# Designing an Antibody Against a LuxR Family Transcriptional Regulator

The target is a LuxR family transcriptional regulator from Cyanophyceae: MPFQASGTDNSSFKHQPIAPTSNSSCILSAEHQHELQSILMAEEGILGMVVLTETREVVDIDLGAQRIFNQIKTVSAQSERIPEEVWCVAQALIESRAIFPEHNWQIEFKFAASTALALRVQARWLVAPGDHPYVVLLFLEVKQSLRERALCEARKCNLTARELEVWLLFQANHTYRQIADKLYITLNTVKKHMKNIHAKRRSVLDFEEEWA

The starting antibody Fv, with VH and VL each numbered sequentially, is: VH: DVQLQESGPSLVKPSQTLSLTCSVTGDSIFLRILSWIRKFPGNRLEYMGYVFFRGITYYNPSLKSRISITRDTSKNQYYLDLNSVTTEDTATYYCANSAGRYWGQGTLVTVSA VL: DIVLTQSPATLSVTPGNSVSLSCRASQSVKKYLHWYQQKSHESPRLLIKYATTHVSGIPSRFRGRGRGTRFRLSINSVETEDFGMYFCQQNKQSPLTFGGGTKLEIK

This is the structural model for those sequences.
């Protein structure tokens, strides 16, 4: 709920707008705090969290979210604490409520905070009895599949097309014999490819250690 | 500033397909949810349908299977197609964001022979 | 479908006086009722959302009340720019529906 829109307007509010604080806002009720803890306890891999009003005001933010925002190069047009890319996800949640307001929507998108940092951004409602809900944004680790990791390794090590095929099957826990059968090659050929793959991987690792 | 602008023909013959475009400036439609709403003579308003991000749609059952709402994120545009129109489809057509904060100016479409 | 019945259909008022517009829902919409204003040759303008919440930039003379099936929009000290159509709209249940409107006109 935007607490500033309570319906009765009086001169007692005319001179000092209330700005949200980063970490210890007393705006969030005890009921909202309890629900927030439930959300945080149910999710794995949380890198950061921010709680917002529907009008883009920060109600609560942790250090993880602040670090993520510092990595994003885009600055809000209003000099707000919330980058525009992040706010767009919150807006999608807000707009979905206009159609199905009692559905407990969760909206999730992958988001590249920088060339070195990719995240899942999840938006959901923070609801307390009798109160206007807030938006919670969770910043979560991207979970890579075994296939995605194998493809990344193949590119890093400059594997040939055949070496890639062998590597993908090996990373999927196939034995050398199973790989040979699936690719219609001999067991000795699989062993040769694995030896070349490991040599290429070791060469990359030695280079990285020298420069570290 | 977000702005929405409807465009399309102002006159359509019965049994034809009414096709309208909603052009959006000032915001990307990638994660947006858009509504098509029409206002009949006599000031009755009707929600026609919505398109969510990823192209998921919901249509008012009163329009049965005559309606199609689509989008093209590369052009930042939404589209409304209404098939087999009759004179009862004469109305001012609006696009609006789902929260009702931003509306196009509206375009009058008359269906007559 | 949830039917929203607005009354009166037309309300004549002298500027400076206050008015109250009614919207009744055929079944409970809880707080999921919103008020729009539409002046001649303009697009609808959202005034009040969720029965009572002011939209940013809307004058404080507009006030929404109600919950469930009975809702009112009050306009204190009507100004000349307030004349036009007023619609209630519910989003509790699909399809989303509007009321038939109340025309606010100069007396």
């Amino acid at each position: 709920m935007p607490f500033q829109a309570s319906g009765t307007d009086n001169s007692s509010f005319k001179h000092q707008p209330i700005a949200p604080t980063s970490n210890s806002s007393c705006i969030l009720s005890a009921e909202h705090q309890h629900e927030l803890q439930s959300i945080l306890m149910a999710e794995e891999g949380i890198l950061g969290m921010v709680v917002l009003t529907e009008t883009r005001e920060v109600v609560d933010i942790d250090l993880g979210a602040q670090r993520i925002f510092n990595q994003i190069k885009t600055v809000s047009a209003q000099s707000e604490r919330i980058p525009e890319e992040v706010w767009c996800v919150a807006q999608a949640l807000i707009e979905s409520r206009a159609i199905f307001p009692e559905h407990n929507w969760q909206i999730e998108f992958k988001f590249a905070a920088s060339t070195a940092l990719a995240l899942r951004v999840q938006a959901r409602w923070l609801v307390a009895p009798g109160d206007h809900p807030y938006v919670v944004l969770l910043f979560l680790e991207v979970k890579q599949s075994l296939r995605e990791r194998a493809l990344c390794e193949a590119r890093k090590c400059n594997l040939t097309a055949r070496e890639l095929e062998v590597w993908l099957l090996f990373q999927a826990n196939h034995t050398y014999r199973q790989i040979a059968d699936k690719l219609y090659i001999t067991l000795n050929t699989v062993k040769k490819h694995m030896k070349n793959i490991h040599a290429k991987r070791r060469s990359v690792l030695d280079f990285e250690e020298e420069w570290a | 500033d977000v702005q929405l602008q409807e465009s399309g023909p102002s006159l359509v013959k019965p049994s034809q397909t009414l096709s309208l475009t909603c052009s959006v400036t000032g915001d990307s439609i990638f994660l947006r949810i858009l509504s098509w709403i029409r206002k009949f003579p006599g000031n009755r308003l009707e929600y026609m349908g919505y398109v969510f991000f990823r192209g998921i749609t919901y249509y008012n059952p009163s329009l049965k299977s005559r309606i199609s709402i689509t989008r093209d994120t590369s052009k930042n545009q939404y589209y409304l197609d209404l098939n087999s129109v009759t004179t009862e489809d004469t109305a001012t057509y609006y696009c609006a964001n789902s929260a009702g904060r931003y509306w196009g100016q509206g375009t009058l479409v008359t269906v007559s022979a | 479908d949830i039917v929203l019945t607005q009354s009166p259909a037309t309300l004549s008022v002298t500027p400076g006086n206050s008015v109250s517009l009614s919207c009744r829902a055929s079944q409970s919409v809880k707080k999921y009722l919103h008020w729009y204003q539409q002046k001649s040759h303009e697009s609808p303008r959202l005034l009040i959302k969720y029965a009572t919440t002011h939209v940013s930039g809307i004058p404080s003379r507009f006030r929404g009340r109600g919950r469930g099936t009975r809702f009112r929009l009050s306009i204190n000290s009507v100004e000349t720019e307030d004349f036009g159509m007023y619609f209630c709209q519910q989003n509790k249940q699909s399809p989303l529906t509007f009321g038939g409107g109340t025309k606010l006109e100069i007396k």

All structures and effects on binding described here are computed rather than measured, and may be mistaken.

## VH CDR2 and the hydrophobic surface

Round 1 makes the replacements VH Phe52Val and VL Lys92Arg, giving a poorer predicted binder than the starting design, which remains the reference (the best design so far). In CDR2, VH Phe52 lies against target Ser96, Ile99, Phe100 and Trp105. Valine keeps none of these contacts, and the antibody shifts on the target. VL Arg92 retains the salt bridge to target Glu102, so losing the ring is the likelier cause.

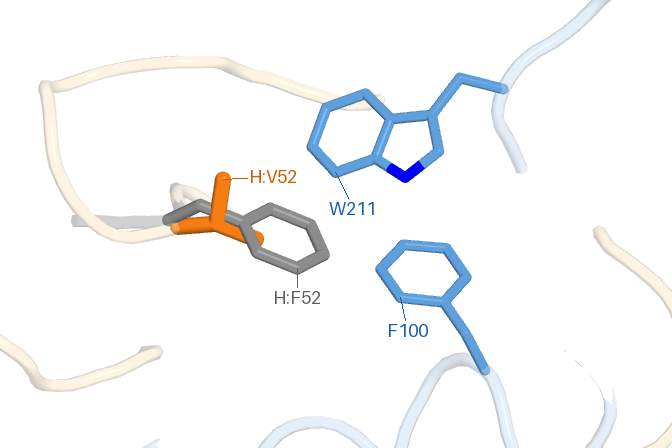
VH Phe52Val, with the old binder overlaid on the new pose, shows the old side chain in gray, the new in orange, and target Phe100 and Trp211 in blue. Dashes in these pictures mark polar contacts in a single prediction; some don't hold up in repeat predictions, and the text doesn't count them.

Round 2 combines VH Arg54Asp with VH Ser98Ala, and the design is far more likely to bind, by the model. VH Arg54 touches target Phe109 and hydrogen-bonds to the Glu108 backbone, whereas aspartate has no stable partner. In CDR3, alanine trades serine's hydrogen bond to the target Glu95 backbone for packing against that residue. These contacts do not readily explain so large a gain. Both replacements enter the reference.

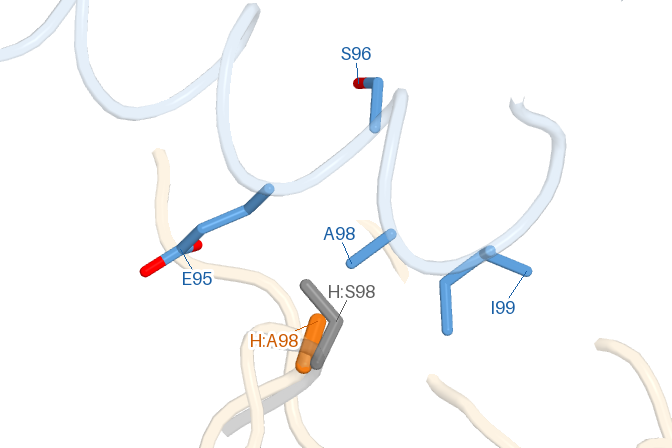
VH Ser98Ala is shown with target Glu95, Ser96, Ala98 and Ile99.

In round 3, VH Leu31Tyr and the reversal VH Ala98Ser leave predicted binding about the same, and neither is kept. Tyrosine covers target Cys88 and Val89 as leucine does and also reaches Phe109, while serine regains its hydrogen bond. This hints that VH Arg54Asp matters more in round 2, although the present replacements could offset each other.

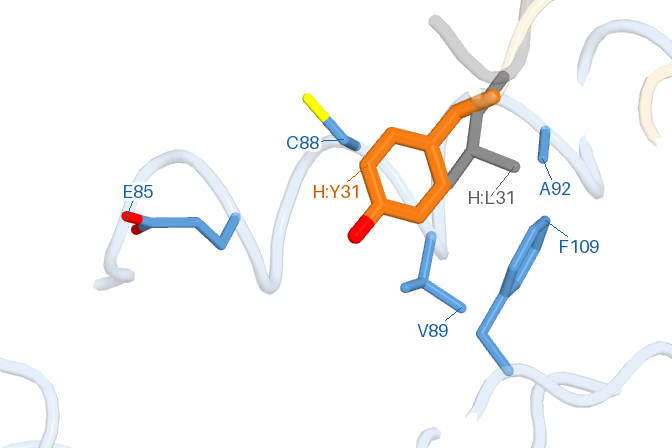
VH Leu31Tyr appears beside target Cys88, Val89, Ala92 and Phe109.

## VH CDR1, CDR2 and the VL loops

Round 4 introduces VH Phe30Leu and VL Leu96Ile. The result is a far poorer predicted binder and is discarded. In CDR1, VH Phe30 rests on target Phe109, a contact leucine lacks, and elsewhere VH Tyr50 takes over target Phe100 from VH Phe52. VL residue 96, in CDR3, only grazes the target either way. The size of the decline is not evident from these modest rearrangements.

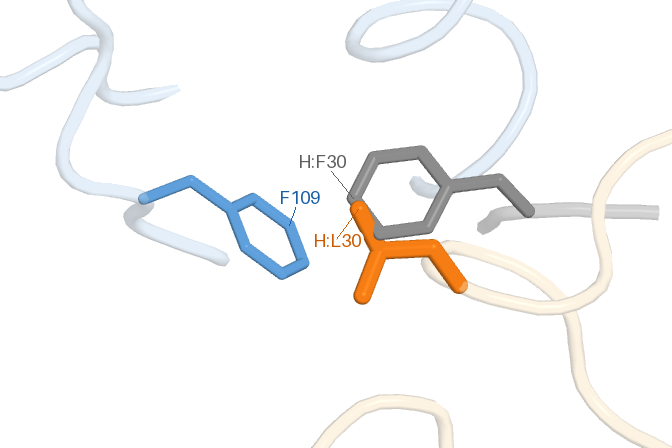
VH Phe30Leu is drawn with target Phe109.

With VH Arg32Gly and VL Tyr50Asn, the round 5 design is less likely to bind, by the model, so the reference stands. VH Arg32 holds a target helix through a salt bridge to Glu95 and hydrogen bonds to Gln91 and the Cys88 backbone. Glycine offers none of this, and VL Asn50 loses tyrosine's contact with target Arg97. The antibody repositions, and new hydrogen bonds from VH CDR3 to target Glu95 apparently fail to compensate.

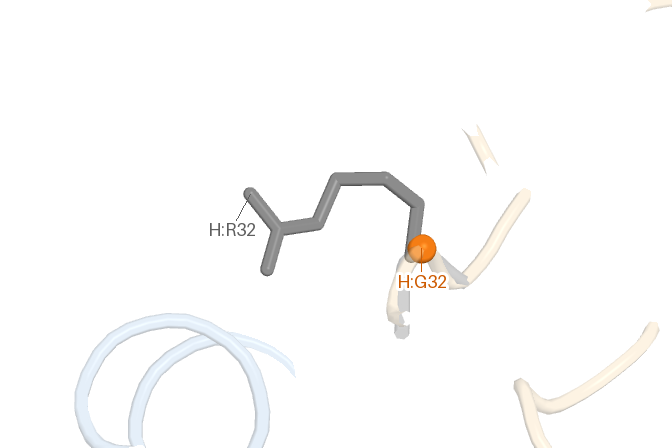
VH Arg32Gly is shown with the old binder overlaid on the new pose and no target residue near enough to draw.

Round 6, VH Phe52Tyr with VL Ser94Arg, yields a poorer predicted binder. Of phenylalanine's target neighbours, tyrosine keeps only Trp105, suggesting that its hydroxyl fits badly in this largely nonpolar site. VL Arg94 gains packing against target Phe100, but the salt bridge from VL Lys49 to target Glu54 disappears. Neither replacement is retained.

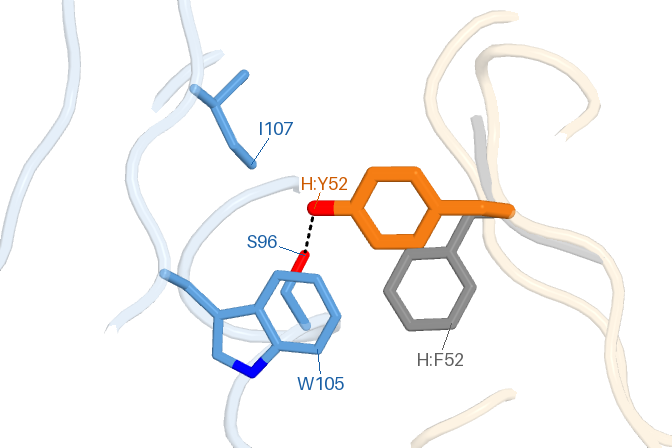
VH Phe52Tyr appears with target Ser96, Trp105 and Ile107, the old binder overlaid on the new pose.

Round 7 brings together VH Phe30Ile, VH Ile56Asn and VL Ser94Gln, producing a better predicted binder that becomes the reference. Where VL Ser94 merely brushes target Phe100, the longer glutamine lies against it and hydrogen-bonds to the target Ile99 backbone, a plausible benefit that is not tested alone. VH residue 56 has no lasting contact before or after. VH Ile30 lets go of target Phe109, which VH Phe53 picks up, so that loss alone is unlikely to explain round 4.

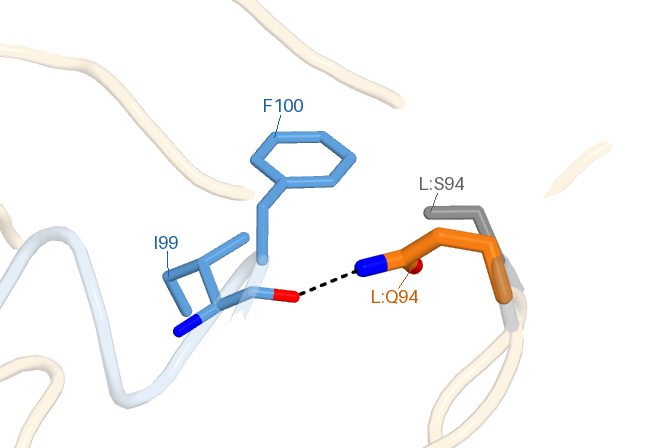
VL Ser94Gln is shown beside target Ile99 and Phe100.

After VH Ser35Gly and VH Phe53Trp in round 8, the design is about as likely to bind, by the model, and the reference is unchanged. Tryptophan covers the same target residues as phenylalanine, namely Ala92, Ile107 and Phe109, so this patch seems to accept either aromatic ring. Glycine gives up only a glancing contact with target Ile99.

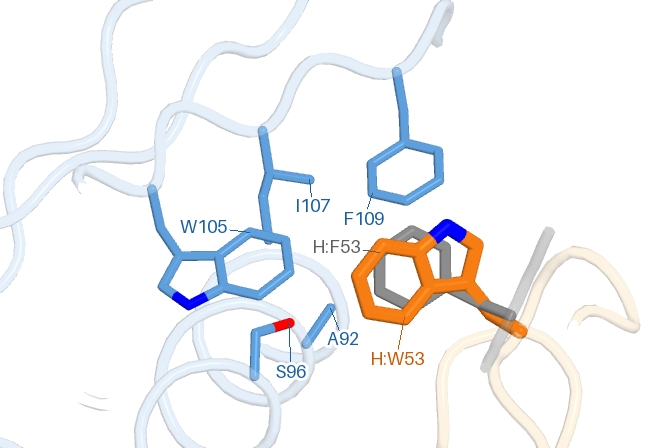
VH Phe53Trp is drawn among target Ala92, Trp105, Ile107 and Phe109.

## Around the target's Glu95 helix

Round 9 pairs VH Arg32Thr with VL Leu96Phe and gives a poorer predicted binder, which is set aside. Short, neutral threonine scarcely reaches target Glu95, forfeiting the salt bridge and the hydrogen bond to Gln91. VL Phe96 settles against target Ile99, but the added packing may not repay the lost charge pairing.

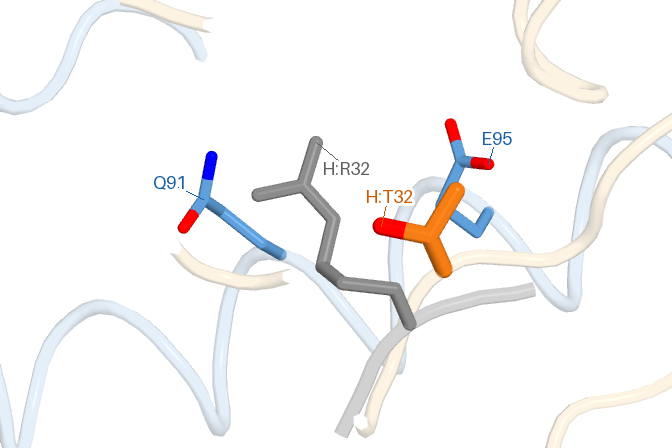
VH Arg32Thr appears with target Gln91 and Glu95.

In round 10, VH Ile33Val and VH Ala99Thr make the antibody more likely to bind, by the model, and both pass into the reference. Valine loses isoleucine's contact with target Ser96 but preserves the hydrogen bond from its own backbone to Glu95. Threonine fits against target Ile94 and Glu95, where alanine only skims the helix. Fuller packing by CDR3 may be the benefit, though the two replacements cannot be separated.

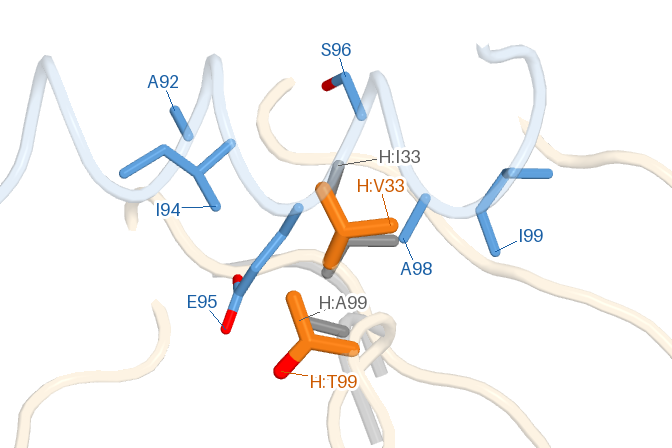
VH Ile33Val and VH Ala99Thr are shown with target Ile94, Glu95, Ser96 and Ile99.

Round 11 tries VH Arg32Tyr and VL Tyr32Ser, and the outcome is a far poorer predicted binder. VH Tyr32 spreads across target Cys88, Gln91, Ala92, Glu95 and Phe109, but forms no salt bridge, and neighbouring VH Leu31 loses its hydrophobic contacts. VL Ser32 also surrenders tyrosine's packing against target Pro101 and Glu102. Either chain could account for the decline, and the reference stays.

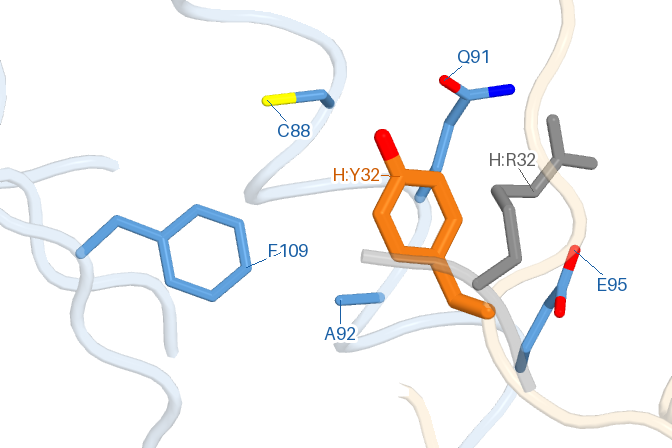
VH Arg32Tyr is drawn with target Cys88, Gln91, Ala92, Glu95 and Phe109.

Round 12 combines VH Leu31Met, VH Phe53Leu and VH Thr99Ile. By the model, this design is far less likely to bind, and it is dropped. Methionine keeps leucine's partners, and isoleucine keeps threonine's while adding target Ala98. VH Leu53, however, touches only target Ile107, whereas phenylalanine also spans Ala92, Trp105 and Phe109. Lost aromatic coverage is a reasonable suspect, alongside a lost hydrogen bond from VH Asn97 to target Glu95.

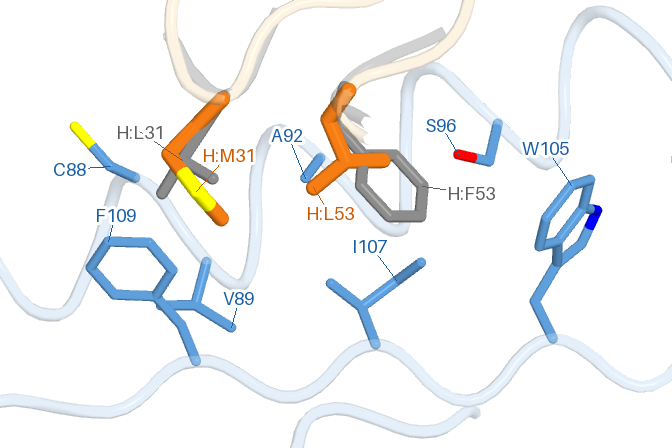
VH Leu31Met and VH Phe53Leu appear with target Cys88, Val89, Trp105, Ile107 and Phe109.

## Where the helix meets the strand

VH Asp27Pro and VH Val33Pro, in round 13, produce a poorer predicted binder and are not kept. VH Pro27 removes a negative charge close to target Glu84, which in principle relieves repulsion. VH Pro33 still touches target Glu95, but proline has no amide hydrogen to donate. The loss of valine's backbone hydrogen bond probably contributes to the decline.

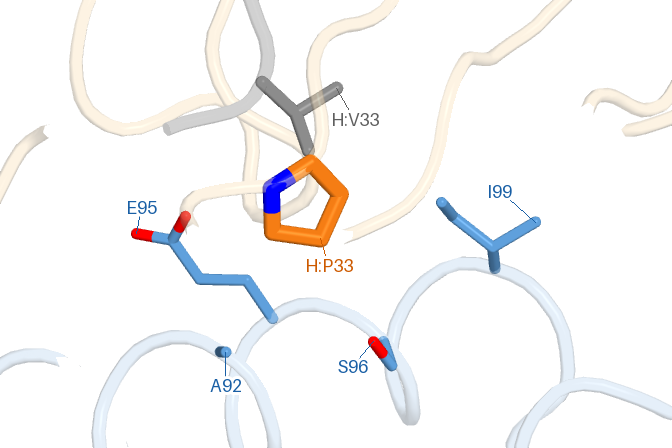
VH Val33Pro is shown beside target Ala92, Glu95, Ser96 and Ile99.

Round 14 makes VH Arg32Asn and VH Phe53Asn, leaving the design far less likely to bind, by the model. VH Asn32 hydrogen-bonds along the target helix at Ala92, Glu95 and Ser96, but carries no charge. VH Asn53 abandons the hydrophobic patch that runs from target Ala92 to strand residues Ile107 and Phe109. Extra hydrogen bonds seem no substitute for the salt bridge and ring together, and the reference holds.

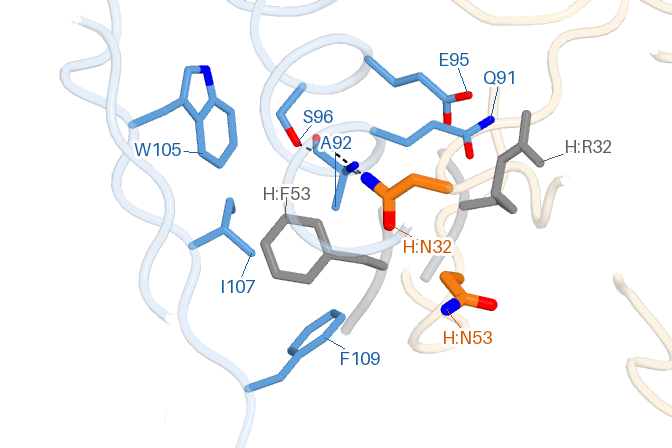
VH Arg32Asn and VH Phe53Asn are drawn with target Ala92, Glu95, Ser96, Trp105, Ile107 and Phe109.

In round 15, VH Asp27Ser accompanies VH Arg32Tyr, giving a far poorer predicted binder that is rejected. Serine removes the like charge near target Glu84, while tyrosine lies against target Gln91 and Glu95 without a salt bridge. VL Tyr32 is intact here, unlike in round 11, which strengthens the inference that replacing the arginine is itself costly.

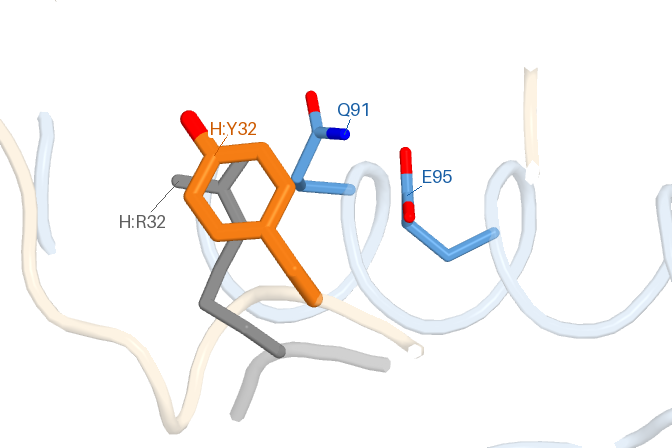
VH Arg32Tyr appears beside target Gln91 and Glu95.

Round 16 introduces VH Val33Leu and VH Tyr50Phe; the design is less likely to bind, by the model, and neither is adopted. Leucine keeps the backbone hydrogen bond and reaches target Ser96, while phenylalanine still meets target Ile99. Nearby, VH Phe52, Phe53 and Tyr58 lose contact with target Ser96, Trp105 and Phe100, respectively. Even conservative replacements may unsettle neighbouring rings.

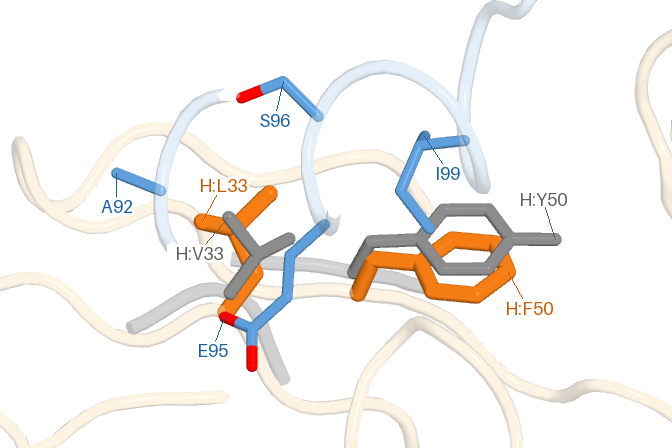
VH Val33Leu and VH Tyr50Phe are shown with target Ala92, Glu95, Ser96 and Ile99.

## The interface as a whole

The best design is the round 10 reference, a far better predicted binder than the start. It carries VH Phe30Ile, Ile33Val, Arg54Asp, Ile56Asn, Ser98Ala and Ala99Thr, together with VL Ser94Gln.

Its sequence is: VH: DVQLQESGPSLVKPSQTLSLTCSVTGDSIILRVLSWIRKFPGNRLEYMGYVFFDGNTYYNPSLKSRISITRDTSKNQYYLDLNSVTTEDTATYYCANATGRYWGQGTLVTVSA VL: DIVLTQSPATLSVTPGNSVSLSCRASQSVKKYLHWYQQKSHESPRLLIKYATTHVSGIPSRFRGRGRGTRFRLSINSVETEDFGMYFCQQNKQQPLTFGGGTKLEIK

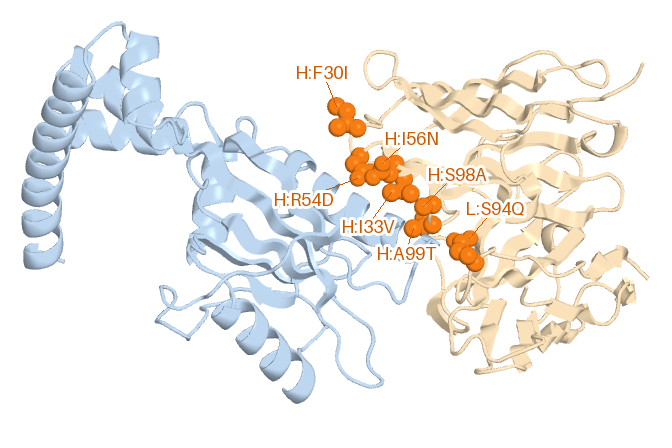
The final complex shows the target in pale blue and the binder in pale orange, with side chains that differ from the start as orange spheres.

Against this target, the predictions favor a binder that surrounds Glu95 on the helix. That means arginine at VH 32 for the salt bridge, a residue such as valine at VH 33 with a backbone amide free to donate, and compact CDR3 side chains such as VH Asn97, Ala98 and Thr99. The adjoining nonpolar surface calls for leucine or tyrosine at VH 31, phenylalanine at VH 52 against target Ile99, Phe100 and Trp105, and phenylalanine or tryptophan at VH 53 over target Ile107 and Phe109.

On VL, the favored design uses Gln94 to reach the target Ile99 backbone, and Tyr32 and Tyr50 to cover target Pro101 and Arg97. VL Lys30 and Lys92 pair with target Glu102, and VL Lys49 with target Glu54.

The predictions disfavor neutral residues at VH 32, proline at VH 33, valine or tyrosine at VH 52, and nonaromatic residues at VH 53. Because every round changes several positions, these preferences remain inferences, firmest at VH 32 and 53, where the pattern recurs.